Designing a minibinder against SecB

The target is the protein-export protein SecB from Aestuariispira.

Target sequence: MAESENTNVEAGGEAGEQKVPFNILLQYLKDLSFENPQAPIVFTRERKTPQLDVKVDVTVQQLSDTDFEVNLHLNGEAKEDDDAIYLVEMVYGGVVRINDVPQEVLQPVLFVEIPRFLFPFARNIFAESVSNGGFPSVMLAPVDFLDLFRRRVAAAQAEAGENSEEEEATA

Starting binder: MREISEEEAYEIIREFLVDKLGESESEVDEMMDHLLEHGNIVLLNSDVQYQLSFKDGKFYLREIQ

Backbone model:
């Protein structure tokens, strides 16, 4: 008795990170700035828990028909009583090759999937830079890049609608 | 900063990672380990940033809009 009904399992099983939409060609720390403006005096004071503000952003540059640079931006500022005690500005980049996909697939890959892949590497460098600055380190939890992407799209649509209204009014 | 219990810190991390982002329970455990080891973690989403801190055996929370 031959059971042939599971051939689809073999054909459709693999949609892994590396399989279909992209191939990561390069990864690199593109820019890292760590500022410790109150050193060494800050280390002589009683330590408070600093207020930490972190911002995450994604930018993309097309290099060719198939190749894109995706840059993950991580910026952090630590304050004590409104005084900055350290600042981290970081760009972690990756070059990705993506072939023969519609724009509707391309944009989510570049702004969601690639940043999600890069983030663990970037957050470790971020944490190390703070530790190397002499401060208790900071670990960033996973970021909802899909939500960040959806906000980018919504903002772009609002701007496009606003510009269209202005053209009609002035024409 | 507001002092919170260890259980409250765990629940904040879990709600953020599992309930909102669909991450695994292992990621919650990893973040808790990071908090205990490094003393600070930051949780970001579209609406809020949380800073959780561990210092002198106590947990603290700061929420930023």
């Amino acid at each position: 008795m031959a059971e042939s009904e599971n051939t689809n399992v073999e054909a459709g099983g693999e949609a892994g990170e590396q399989k279909v939409p992209f191939n990561i060609l390069l990864q690199y720390l593109k820019d890292l700035s760590f500022e410790n403006p109150q050193a060494p005096i800050v280390f002589t004071r009683e330590r408070k828990t600093p207020q930490l503000d972190v911002k995450v952003d994604v930018t993309v540059q097309q290099l060719s028909d198939t190749d894109f640079e995706v840059n993950l931006h991580l910026n952090g500022e630590a304050k004590e009583d409104d005084d900055a005690i350290y600042l981290v500005e970081m760009v972690y980049g990756g070059v990705v090759r993506i072939n023969d996909v519609p724009q509707e697939v391309l944009q989510p890959v570049l702004f969601v999937e690639i940043p999600r892949f890069l983030f663990p590497f970037a957050r470790n460098i971020f944490a190390e830079s703070v530790s190397n600055g002499g401060f208790p380190s900071v670990m960033l939890a996973p970021v909802d890049f899909l939500d960040l992407f959806r906000r980018r799209v919504a903002a772009a649509q609002a701007e496009a609608g606003e510009n269209s209204e202005e053209e009609e009014a002035t024409a | 900063m507001r002092e919170i219990s260890e259980e409250e810190a765990y629940e904040i991390i879990r709600e953020f990672l599992v309930d909102k982002l669909g991450e695994s329970e292992s990621e919650v455990d990893e973040m808790m380990d990071h908090l205990l080891e490094h003393g600070n973690i930051v949780l970001l989403n579209s609406d809020v940033q949380y800073q959780l801190s561990f210092k002198d055996g106590k947990f603290y929370l700061r929420e930023i809009q």

All structures and effects here come from computational prediction and may differ from real binding.

The first variant pairs E27M in the binder's second helix with Q49K in its second strand, and it is expected to hurt. Met27 still touches SecB's Pro142 but cannot form the glutamate's salt bridge to Arg123. Lys49 gives up the glutamine's hydrogen bonds to the target backbone at Leu52 and Val54. Either loss could be responsible, and the starting design remains the incumbent.

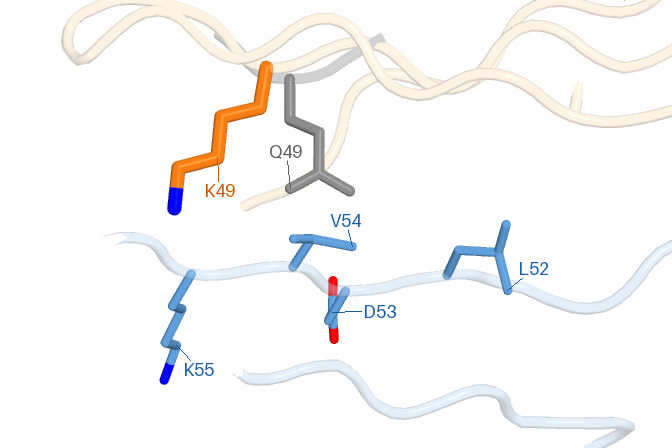
Q49K beside SecB's Leu52, Asp53, Val54 and Lys55, with the old side chain gray, the new one orange and target residues blue. These views use one predicted model apiece and draw its polar contacts as dashes; the text follows the consensus of the predictions, so the two can differ.

N40Q in the first strand and K55D in the second are together predicted to strengthen binding. Gln40 keeps the backbone hydrogen bond to SecB's Met139 and the contact with Val138, but leaves Leu52. Asp55 drops the lysine's bond to the target's Arg47 backbone. Meanwhile, the binder's Arg62 shifts its hydrogen bonding from SecB's Leu52 backbone to Thr49 and Pro50. These trades don't clearly explain the gain, but both substitutions enter the incumbent.

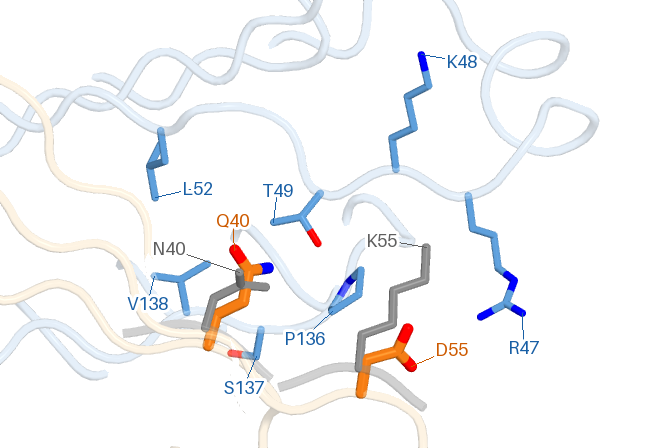
N40Q and K55D with SecB's Arg47 to Thr49, Leu52 and Pro136 to Val138.

Combining L17A in the first helix with R62S in the third strand is predicted to weaken binding. Ala17 loses the leucine's contact with SecB's Pro142. Ser62 hydrogen-bonds to the target's Gln51 but lacks the arginine's bonds to the Thr49 and Pro50 backbone. Both side chains are probably too short, and neither is kept.

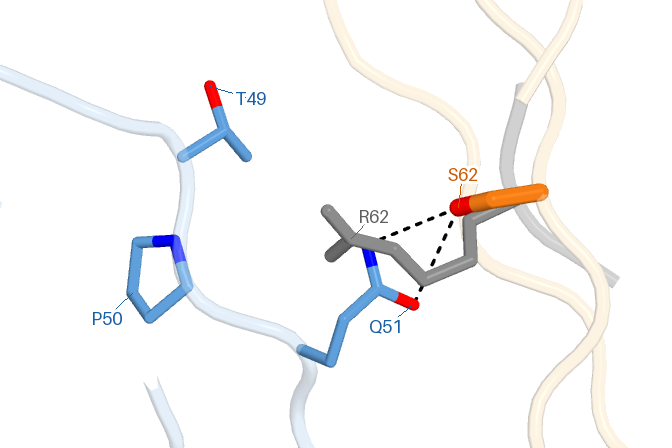
R62S near SecB's Thr49, Pro50 and Gln51.

The next variant, F16M with R62Q, is expected to hurt. In the first helix, Phe16 only grazes SecB's Ala141 and Pro142, and methionine makes no lasting contact. Gln62, like serine, bonds to the target's Gln51 and misses the Thr49 and Pro50 backbone. The repeated loss suggests that arginine's reach matters, and the incumbent stands.

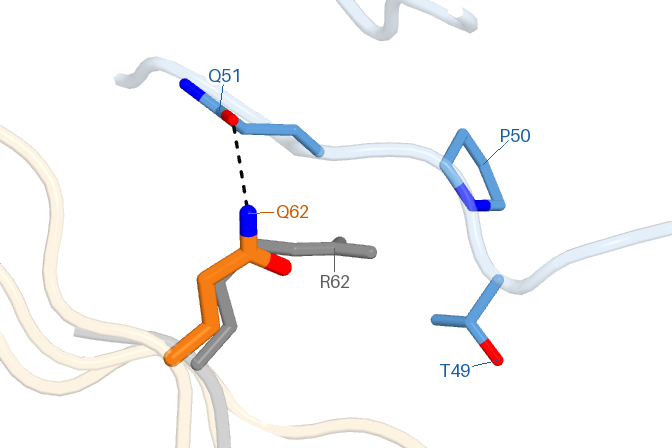
R62Q alongside SecB's Thr49, Pro50 and Gln51.

With L21A in the first helix and E23A in the following loop, binding is predicted to weaken. Leu21 rests against SecB's Pro142 and Asp144, whereas Glu23 only brushes Pro142. Neither alanine holds a contact, so the leucine's packing is the likelier loss. The pair is discarded.

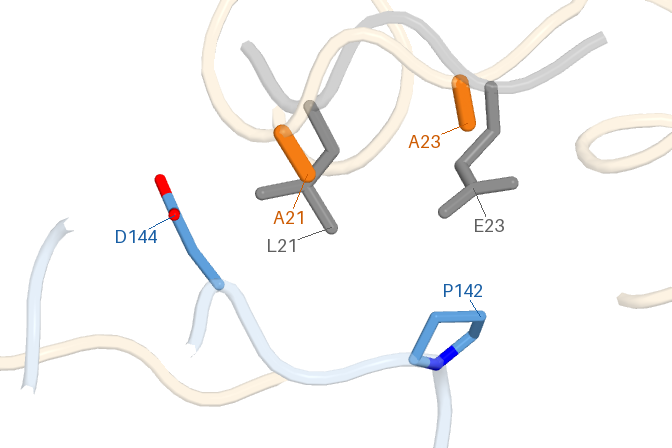
L21A and E23A with SecB's Pro142 and Asp144.

L44P and S46P, both in the loop after the first strand, are expected to help. Position 44 moves from SecB's Val54 and Val56 onto Ala141 and Val143. Pro46 surrenders the serine's hydrogen bonds to the target's Asp147 and Arg151 but still lies against Arg151. Proline restricts backbone motion, so the pair may hold the loop in a shape that fits. This becomes the incumbent.

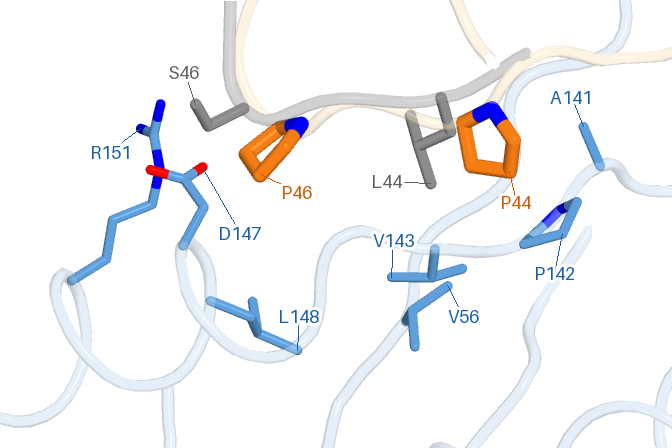
L44P and S46P among SecB's Val56, Ala141 to Val143, Asp147, Leu148 and Arg151.

H38E in the second helix plus V42A in the first strand leaves predicted binding about the same. Glu38 has only a faint version of the histidine's contact with SecB's Ser137. Ala42 loses the valine's packing against the target's Leu52, Val54 and Leu140 but preserves its backbone hydrogen bonds to Met139 and Ala141. The binder's Pro44 picks up Val54, perhaps compensating. The incumbent is retained.

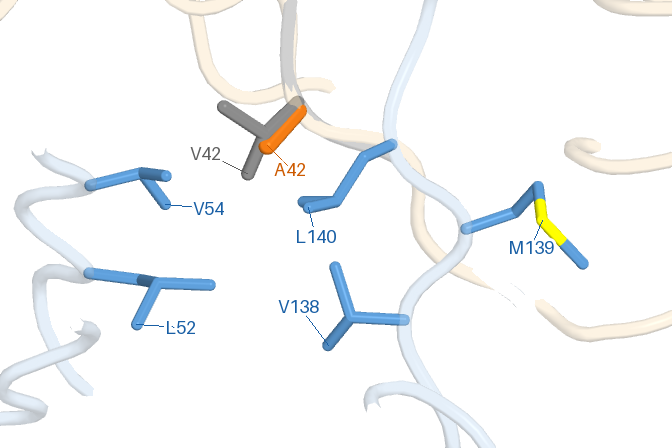
V42A facing SecB's Leu52, Val54 and Val138 to Leu140.

Making Q40E and Q51L, in the first and second strands, is expected to hurt badly. Glu40 loses contact with SecB's Thr49 and the backbone bond to Met139. Leucine's side chain cannot hydrogen-bond, so the links from the binder's Gln51 to the target backbone at Pro50 and Leu52 also vanish. Loosening both attachments plausibly explains the drop, and both glutamines stay.

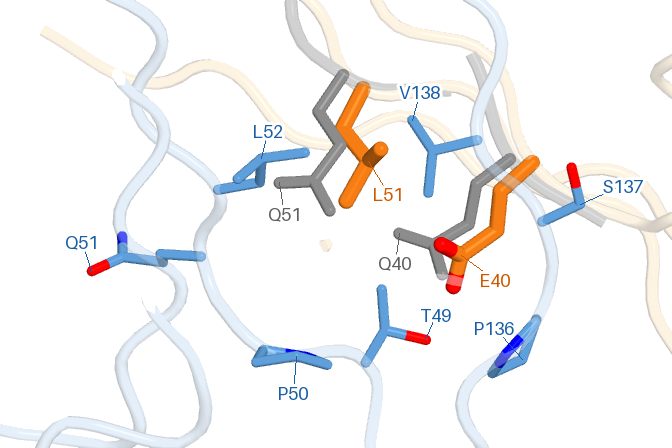
Q40E and Q51L with SecB's Thr49 to Leu52 and Pro136 to Val138.

L17M with I41S is predicted to weaken binding greatly. Met17 keeps the contact with SecB's Pro142 and adds Ala141. In the first strand, however, Ser41 scarcely reaches the target's Met139, which isoleucine packs against. A small polar residue may support this strand poorly, though the pairing leaves the cause open. Neither is adopted.

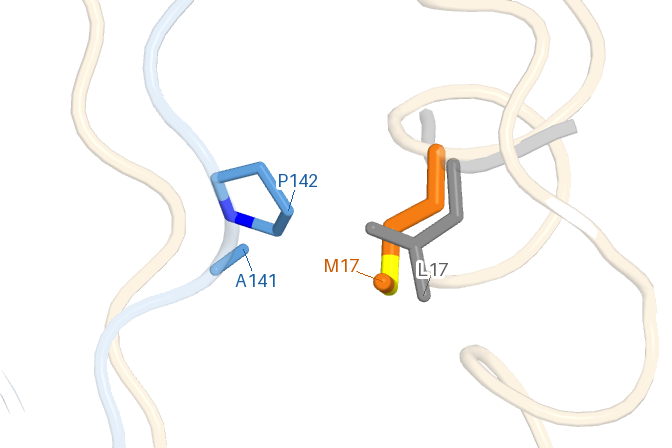
L17M next to SecB's Ala141 and Pro142.

For Q51R together with Q65M at the binder's C-terminus, the prediction is much weaker binding. The variant cannot be placed reliably on SecB, so its contacts are unknown. In the incumbent, Gln65 has no stable contact while Gln51 bonds to the target's Pro50 and Leu52 backbone, making position 51 the stronger suspect. The incumbent holds.

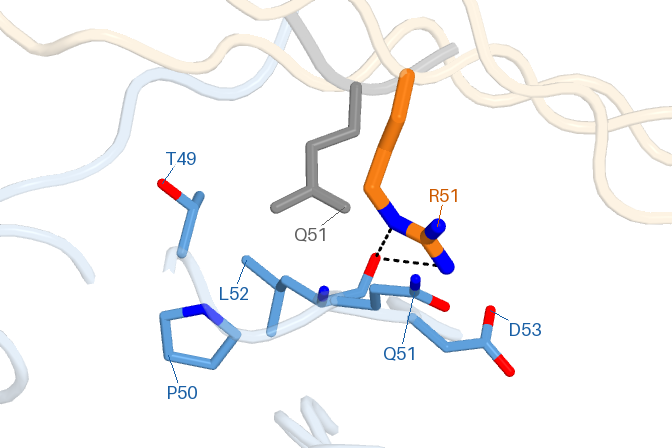
Q51R with SecB's Thr49 to Asp53.

L21F in the first helix and S53T in the second strand are predicted to strengthen binding. Phe21 covers SecB's Pro142 and Asp144, as leucine does, and extends to Val143. Thr53, one methyl group larger than serine, turns a glancing touch on the target's Thr49 into packing. The binder's His34 and Gln40 also gain bonds to the target backbone at Ser137 and Pro136, respectively. Fuller coverage probably contributes, and the incumbent takes both substitutions.

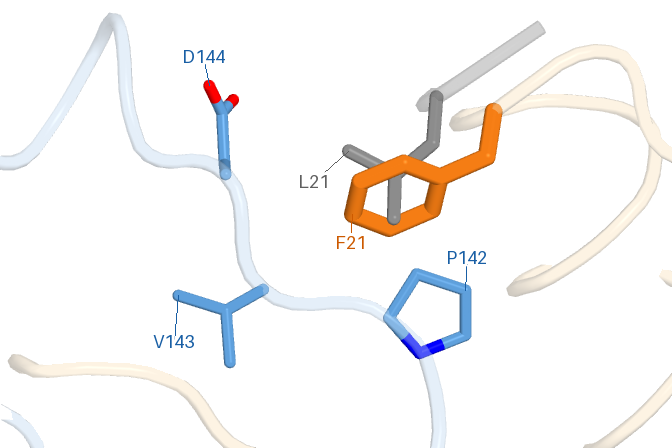
L21F over SecB's Pro142, Val143 and Asp144.

Pairing H34L in the second helix with V42W is expected to hurt considerably. His34 hydrogen-bonds to SecB's backbone at Ser137 and Met139, whereas leucine merely touches Met139. Trp42 keeps its backbone bonds and adds a bond to the target's Leu52 backbone, but loses Val138. The missing histidine bonds or crowding by the large ring could be at fault, and the variant is dropped.

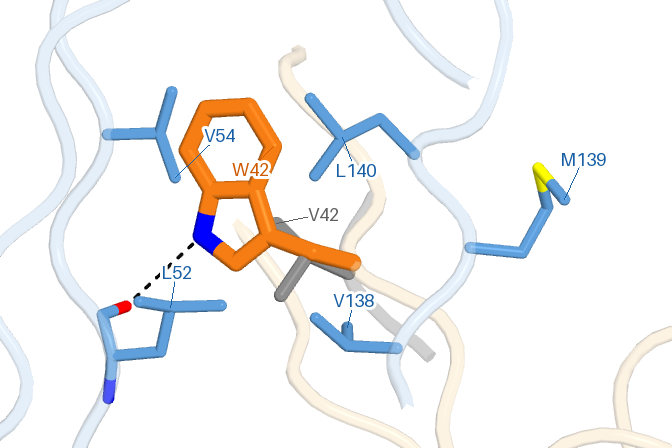
V42W against SecB's Leu52, Val54 and Val138 to Leu140.

Two tryptophans, F21W and M31W, are predicted to weaken binding. Trp21 touches the same target residues as phenylalanine, and Trp31, in the second helix, adds SecB's Leu140 to Met139 and Ala141. Yet the binder's Leu17 leaves the target's Pro142, and His34 loses its bond to Met139. The extra bulk may displace these neighbors. The incumbent is unchanged.

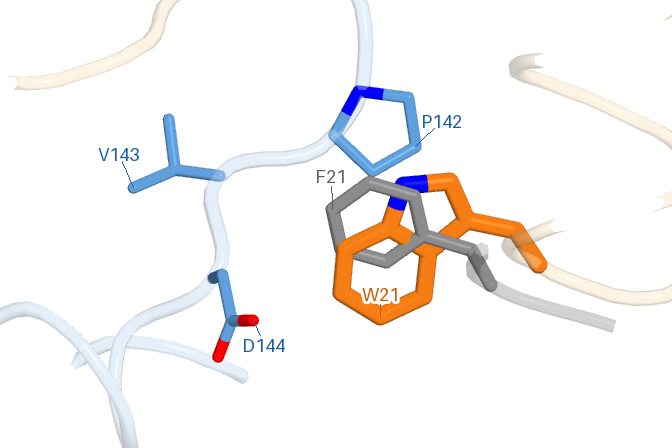
F21W beside SecB's Pro142, Val143 and Asp144.

P44A with P46S is expected to hurt a great deal. Ala44 loses the proline's contacts with SecB's Ala141 and Val143. Ser46 regains its hydrogen bonds to the target's Asp147 and Arg151 but gives up the contact Pro46 now makes with Leu148. Packing and rigidity appear to outweigh those polar bonds, so the prolines remain.

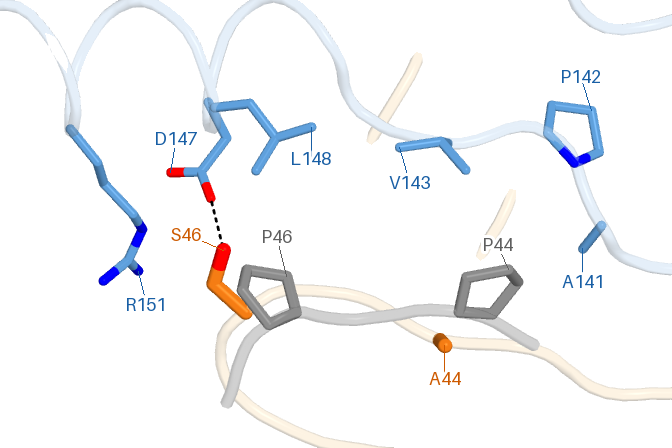
P44A and P46S near SecB's Ala141 to Val143, Asp147, Leu148 and Arg151.

The neighboring substitutions I41T and V42A are predicted to weaken binding sharply. Ala42 again sheds its side-chain packing, and the binder's Gln40 loses its backbone bond to SecB's Met139. Position 41 has little target contact before or after. Because V42A was tolerated in an earlier combination, suspicion falls on losing Ile41, which may stabilize the strand itself. This pair is set aside.

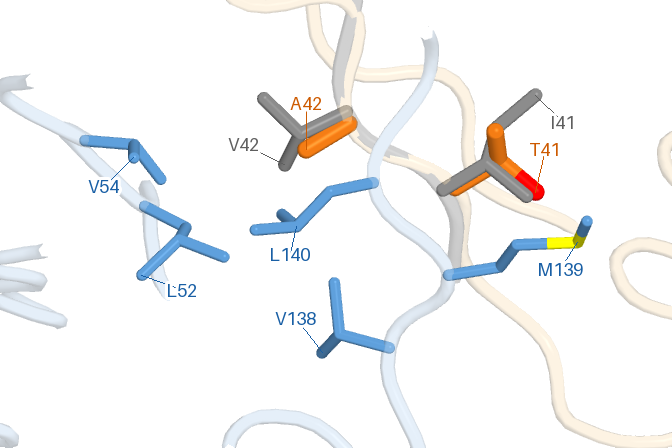
I41T and V42A with SecB's Leu52, Val54 and Val138 to Leu140.

With H34Q and V42F, binding is predicted to be far weaker. Gln34 touches SecB's Met139 but reproduces neither of the histidine's backbone bonds. Phe42 keeps the valine's backbone bonds and most of its packing but loses the target's Val138. This resembles the H34L and V42W result and likewise cannot separate the two positions. The incumbent stays.

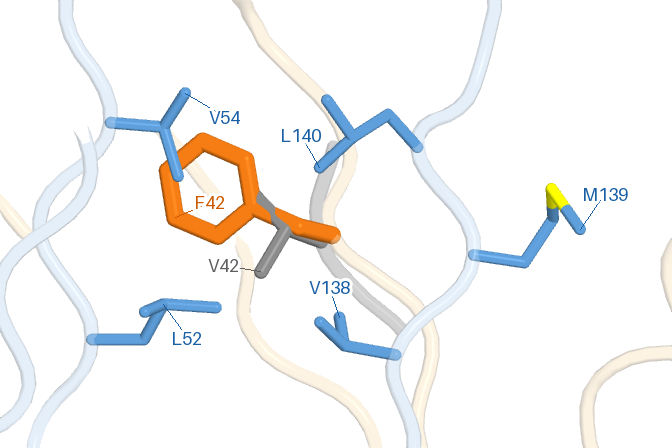
V42F among SecB's Leu52, Val54 and Val138 to Leu140.

The best design overall carries L21F, N40Q, L44P, S46P, S53T and K55D. It has a confidently modeled interface and is predicted to bind much more strongly than the starting binder.

Final binder: MREISEEEAYEIIREFLVDKFGESESEVDEMMDHLLEHGQIVLPNPDVQYQLTFDDGKFYLREIQ

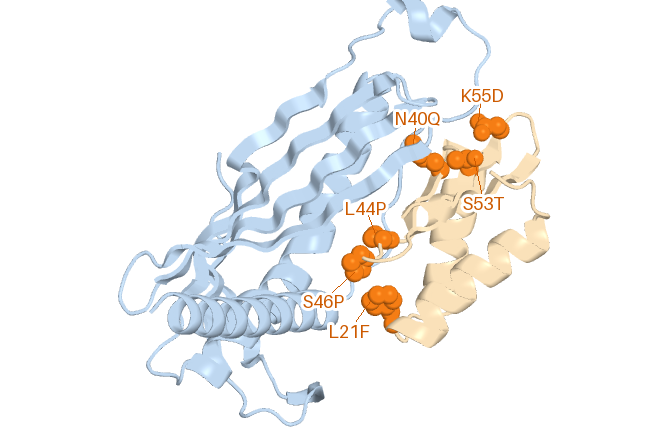
The final complex, with SecB pale blue, the binder pale orange and side chains that differ from the start as orange spheres.

The predictions favor a binder strand that pairs with SecB's backbone at Met139 and Ala141, using Gln40 and Val42 with Ile41 between them. Valine suits the hydrophobic patch formed by the target's Leu52, Val54, Val138 and Leu140, though alanine can be tolerated. Next to it, binder prolines at 44 and 46 cover SecB's Ala141, Val143, Leu148 and Arg151, while binder Leu17 and Phe21 cover the stretch from Pro142 to Asp144.

Exposed target backbone appears to want polar partners: the binder's His34 for Ser137 and Met139, and its Gln49, Gln51 and Arg62 for the stretch from Thr49 to Val54. Since every substitution came paired with another, the preferences at single positions are inferences. On that evidence, the predictions argue against replacing those hydrogen-bonding side chains, removing both prolines, making position 41 small and polar, putting an aromatic at 42, or placing tryptophans at both 21 and 31.